The starting design is a nanobody that sits mainly through its CDR2 against a strand and neighbouring helices of its target, a PqqD family protein from Thermomonas sp.

Target sequence: MEHRRLRRSPDALATQVDGDIMMLVLSTGMYHSLSGVAARIWEVLETPSTLDEISARIAEEYGVSLEQCRMDTQAFLADLSRAGLVDDFA

Starting nanobody: QVQLVEYGGGSVQAGGYLRLSCVASGSTFPISFMGWYRQAPGKERELVASIRHFDLKFYADSVKGRFTISRDNAKNTVYLQMNSLKPEDTAVYYCAAKLESDENRPYWGQGTQVTVSS

This is the structural model for those sequences.
């Protein structure tokens, strides 16, 4: 995870609805919703990014410890991967 | 080792609303998933909505736009706000949780009945 560069899956369609990001995974037909810090991480992933790059940005923007932010971000990215919302960028 | 107790079920007329809550206790390991399933008579139990790390939310197509999942970490409680209820939503609703250490072993509450009459 930590050295992998992740990207938004091309199988995921996303749109903003009332401040949330609503997403549909085309292959599964499943709907997902993001808000708050989760939505911000999705915005960062407009550019393929590593766990460390994402964590550093989020820790700085939210004023939280990098170590805790990295742990929480890693768990969240694993959730996104399990849902088919992110995959490897080469 | 995780105990889940559901609250808020009951009877309501079509077009009405209910709010379910589920209080989790007893876990010494991080919970990676909390969700609501439902089972109508003669049907398989289906996932209705769930919430994961950073409040990543999932909704079944049949409830999208009508149901909202949320949680209060201070109370170890997950909520399901059910609006615009239809008779087809009649089911026993179960709270479920999975530990980060074992995604293949869900823990279940005892269920709460939701009945929607026309």
């Amino acid at each position: 995870m930590e050295h992998r560069r992740l990207r938004r899956s091309p199988d995921a369609l996303a749109t903003q609805v009332d401040g949330d990001i609503m997403m549909l995974v085309l292959s599964t037909g499943m709907y997902h919703s993001l808000s708050g810090v989760a939505a911000r991480i999705w915005e960062v992933l407009e550019t393929p990014s590593t766990l460390d790059e994402i964590s550093a940005r989020i820790a700085e923007e939210y004023g939280v410890s990098l170590e805790q932010c990295r742990m929480d971000t890693q768990a969240f990215l694993a959730d996104l991967s399990r849902a088919g919302l992110v995959d490897d960028f080469a | 080792q995780v105990q889940l107790v559901e609250y808020g079920g009951g009877s309501v007329q079509a077009g009405g609303y209910l709010r379910l809550s589920c209080v989790a206790s007893g876990s010494t390991f991080p919970i990676s998933f909390m969700g609501w399933y439902r089972q109508a008579p003669g049907k398989e139990r289906e996932l209705v909505a769930s919430i994961r790390h950073f409040d990543l939310k999932f909704y079944a197509d049949s409830v999208k736009g009508r149901f909202t999942i949320s949680r209060d970490n201070a109370k170890n409680t997950v909520y399901l706000q059910m609006n615009s209820l239809k008779p087809e939503d009649t089911a026993v609703y179960y709270c479920a949780a999975k530990l980060e250490s074992d995604e293949n072993r869900p823990y279940w509450g005892q269920g709460t009945q939701v009945t929607v009459s026309s």

All structures and binding changes here are computed predictions, not observations. Numbering is sequential along each chain and follows no antibody scheme.

Binder K57 and Y59 pair backbone to backbone with target S33 and Y31, while binder F58 rests on target M30 and H32. Binder F54 and L56 meet largely nonpolar surface around the helices, and binder R52 and H53 converge on target D79. Every swap is made in the binder, and each trial is compared with the parent, the best design so far.

Q: Is K57->R + Y59->I likely to hurt the interaction?

A: No, it is predicted to help, and the pair is carried forward. Both positions keep their backbone pairing, and the arginine adds a backbone hydrogen bond with target H32. This trial alone cannot divide the credit between the swaps.

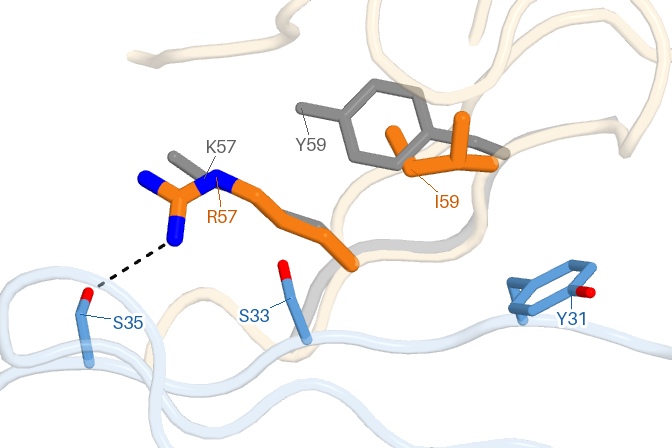
K57->R + Y59->I beside target Y31, S33 and S35, with old side chains gray, new ones orange and target residues blue. Each close-up shows one of several predicted models, with close polar atoms joined by dashes; the text counts only contacts that most of the models share.

Q: Would the F54->L variant be preferred over the parent?

A: Yes, it is predicted to bind far better and becomes the parent. Phenylalanine touches target V37, I41, D72 and F76. Leucine keeps only F76, which binder L56 now also reaches. The smaller side chain may let the loop settle more comfortably against the helices.

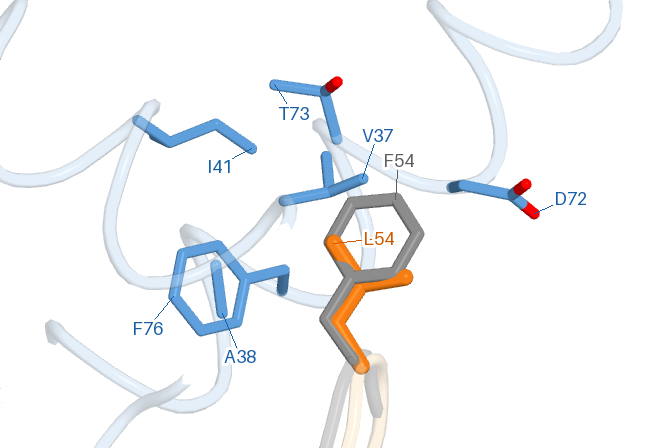
F54->L among target V37, I41, D72 and F76.

Q: After D55->G, does the nanobody bind more or less avidly?

A: Far less avidly, by prediction, so the parent stays. The aspartate only grazes target S33, yet the glycine variant cannot be placed reliably. Contacts do not explain this; perhaps aspartate supports the loop's shape.

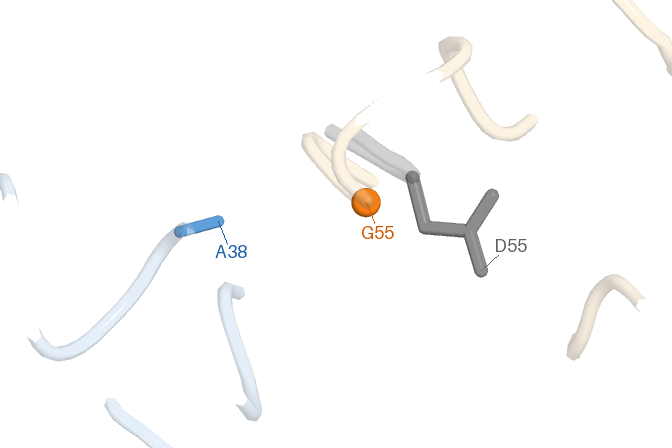
D55->G near target A38.

Q: Is R52->L + I59->G likely to weaken binding?

A: Yes, a large loss is expected, and both swaps are dropped. Leucine still touches target D79 but cannot form arginine's salt bridge, and glycine loses the backbone pairing with target Y31. Either loss could be responsible, and new hydrogen bonds from binder R57 and K64 apparently do not compensate.

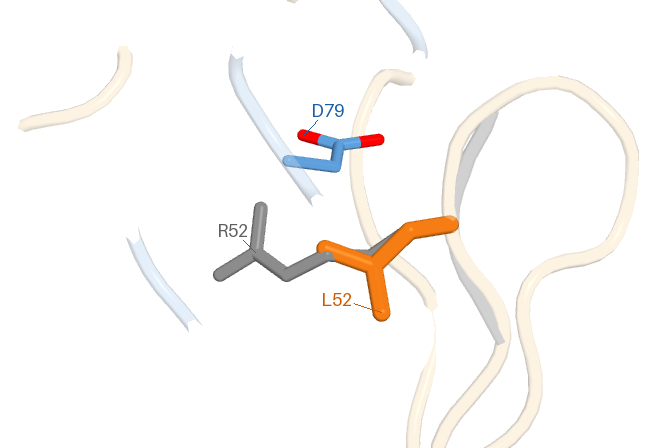
R52->L beside target D79.

Q: Would L54->G engage the target better than the parent does?

A: No, the parent is predicted to bind far better and is kept. Leucine lies against target F76, whereas glycine leaves no dependable binding arrangement. Lost nonpolar contact and a looser loop are both plausible causes.

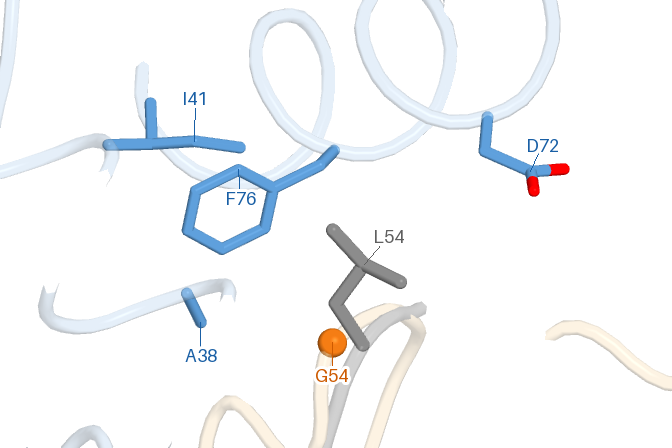
L54->G near target A38, I41, D72 and F76.

Q: After R57->K, is binding tighter or weaker?

A: Apparently neither; predicted binding is about the same, and arginine stays. Lysine keeps the backbone pairing with target S33 but gives up hydrogen bonds to target H32 and S35. Those bonds seem dispensable, which suggests that Y59->I supplies the first trial's gain.

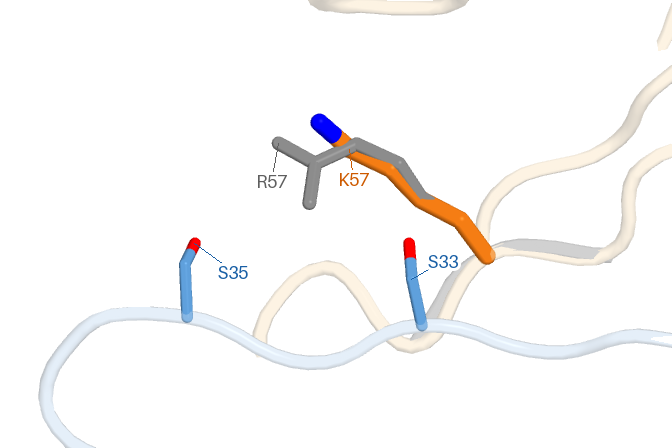
R57->K beside target S33 and S35.

Q: Is R57->G likely to hurt the interaction?

A: Yes, the predicted loss is large, and the swap is rejected. Glycine keeps the backbone bonds with target H32 and S33, losing only the bond to S35. Lysine lacks that bond too, so a likelier cause is that glycine makes the paired strand too flexible.

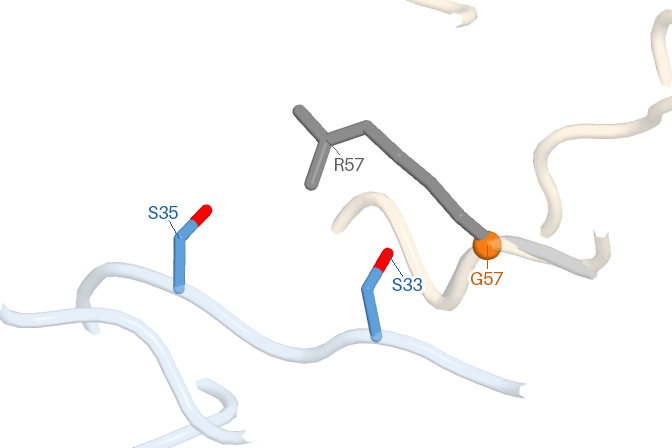
R57->G beside target S33 and S35.

Q: Would the H53->F variant be preferred?

A: No, the parent has far better computed binding and remains. Histidine nestles against target A75 and D79, with both a backbone and a side-chain hydrogen bond to D79. Phenylalanine's ring has no polar atoms to offer that carboxylate, which may be why its complex is uncertain.

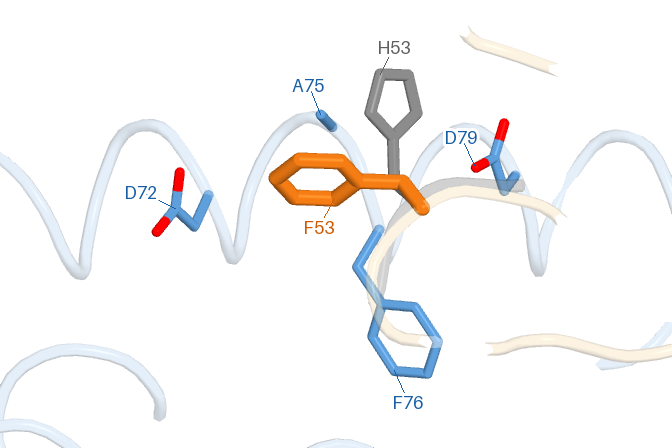
H53->F near target D72, A75, F76 and D79.

Q: After L56->S, does the nanobody bind more or less avidly?

A: Less avidly, as modelled, so leucine stays. It contacts target L34, F76, D79 and L80, while serine reaches only F76. A small polar side chain probably leaves this mostly hydrophobic patch poorly filled.

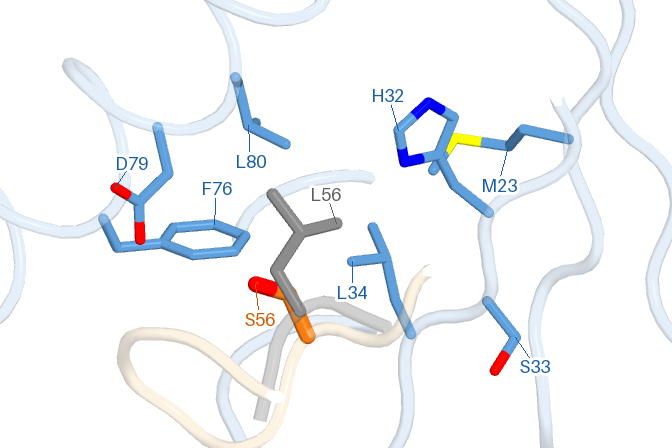
L56->S among target L34, F76, D79 and L80.

Q: Is H53->R + F58->Y likely to harm binding?

A: Yes, predicted binding falls sharply, and neither swap is kept. In the parent, histidine bonds to target D79 and phenylalanine covers target M30 and H32; the variant has no trustworthy placement. Losing histidine is a reasonable suspect, given H53->F, but the two swaps are not separated here.

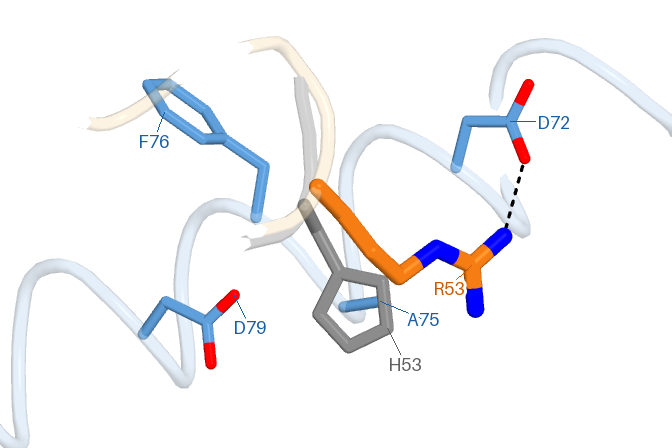
H53->R near target D72, A75, F76 and D79.

Q: Would F58->S be preferred over the parent?

A: Yes, it is expected to bind better and becomes the parent. Ring contact with target M30 and H32 gives way to a hydrogen bond with H32. Binder L47, L54 and I59 gain contacts with target M30, A38 and Y31, respectively, although binder L56 leaves target F76 and binder R57 keeps only its backbone pairing. Removing the ring may let the neighbours move closer.

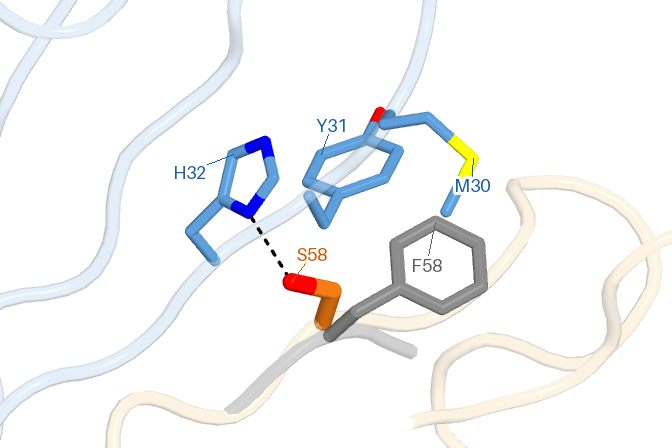
F58->S beside target M30, Y31 and H32.

Q: After N104->D, is the target held more or less firmly?

A: Neither, it seems; computed binding is essentially unchanged, and the parent stays. Neither residue at this CDR3 position makes lasting contact with the target, which probably explains the indifference.

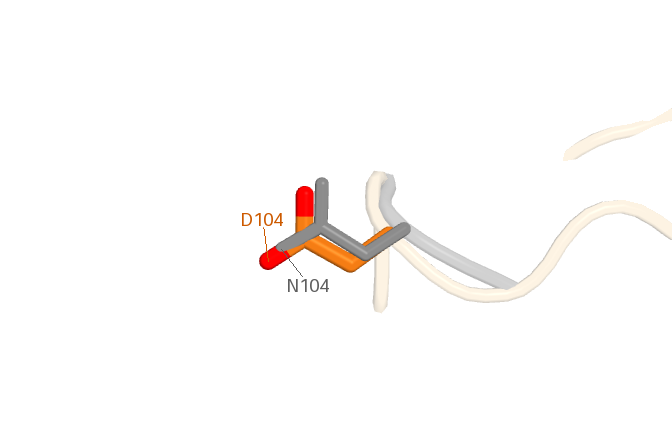
N104->D, with no target residue close enough to be drawn.

Q: With binder S58 in place, is R57->K likely to hurt?

A: No, predicted binding again stays about level, and arginine is retained. Both residues make only the backbone pairing with target S33, so either long, basic side chain appears to serve.

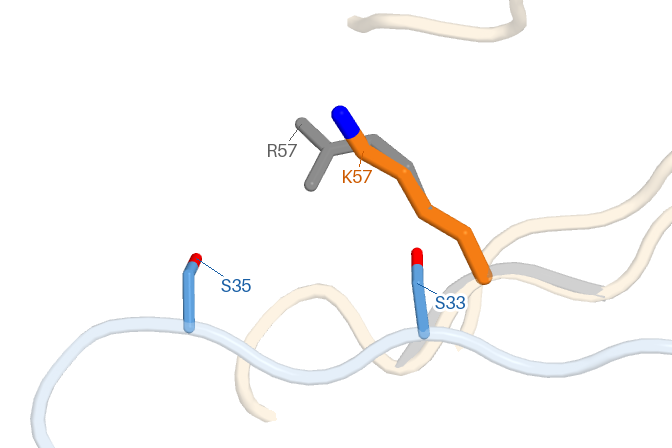
R57->K near target S33 and S35.

Q: Would the S58->P variant be favored over the parent?

A: No, the parent is modelled to bind far better and is kept. Proline touches target H32 without serine's hydrogen bond, and binder L54 and E103 lose contact with target A38 and R82, respectively. Its rigid ring may also strain the strand between two paired positions.

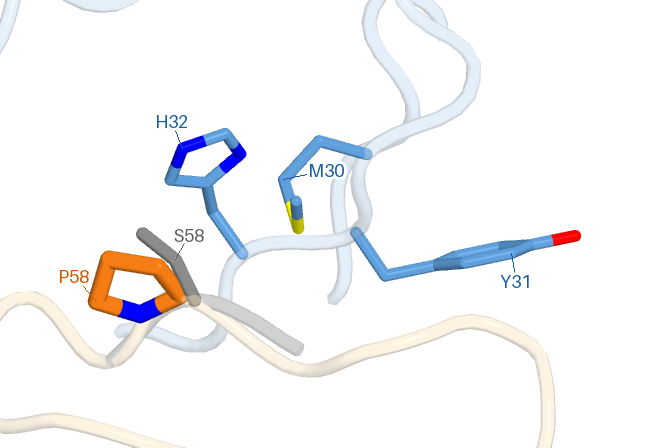
S58->P beside target M30, Y31 and H32.

Q: After S58->N + I59->L, does the nanobody bind more or less avidly?

A: Less avidly, by prediction, so the pair is dropped. Asparagine meets target H32 without the hydrogen bond. Leucine keeps the backbone pairing with target Y31 but not isoleucine's packing against it, and binder L47 parts from target M30. Either swap could spoil the fit.

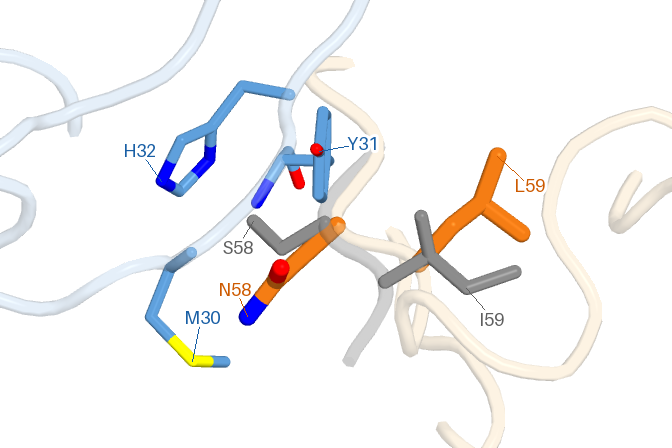
S58->N + I59->L beside target M30, Y31 and H32.

Q: Is L54->M likely to hurt the interaction?

A: No, it is expected to stay about the same, and leucine remains. Methionine adds target V37 and I41 to leucine's contacts with A38 and F76. As with phenylalanine, touching more of the target does not by itself improve predicted binding.

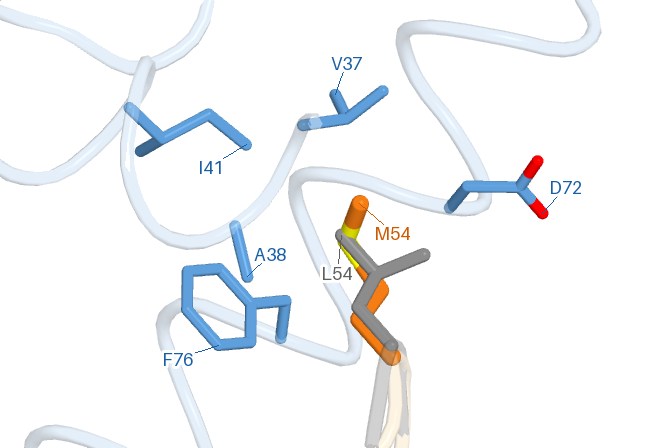
L54->M among target V37, A38, I41 and F76.

The best design carries F54->L + K57->R + F58->S + Y59->I. It is predicted to bind far better than the start, with a confidently modelled interface.

Its sequence: QVQLVEYGGGSVQAGGYLRLSCVASGSTFPISFMGWYRQAPGKERELVASIRHLDLRSIADSVKGRFTISRDNAKNTVYLQMNSLKPEDTAVYYCAAKLESDENRPYWGQGTQVTVSS

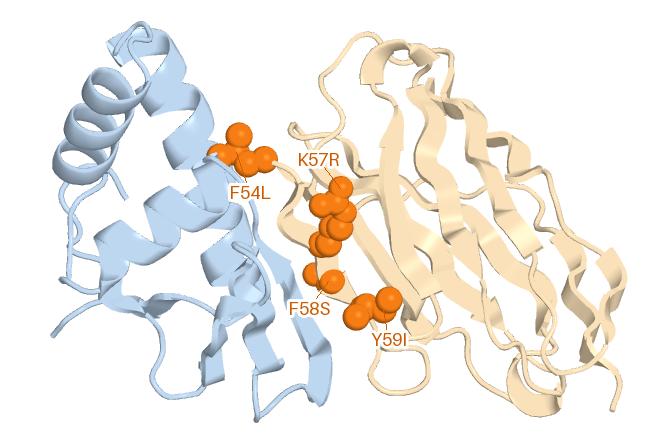
The whole final complex, with the target pale blue, the binder pale orange and the side chains that differ from the start as orange spheres.

For this target, the predictions favor a CDR2 that pairs with the exposed strand while fitting against the helices. On the helical side, they favor leucine or methionine at binder position 54, against target A38 and F76, and leucine at 56, against target L34 and L80. Binder H53 is best kept for its hydrogen bonds to target D79, as is binder D55 despite its scant contact. The salt bridge from binder R52 probably matters too, though it is never tested alone.

Along the strand, they favor arginine or lysine at binder position 57, a small serine at 58 bonded to target H32, and probably isoleucine at 59 against target Y31. They argue against glycine at binder positions 54, 55 and 57, phenylalanine at 53, 54 and 58, serine at 56 and proline at 58.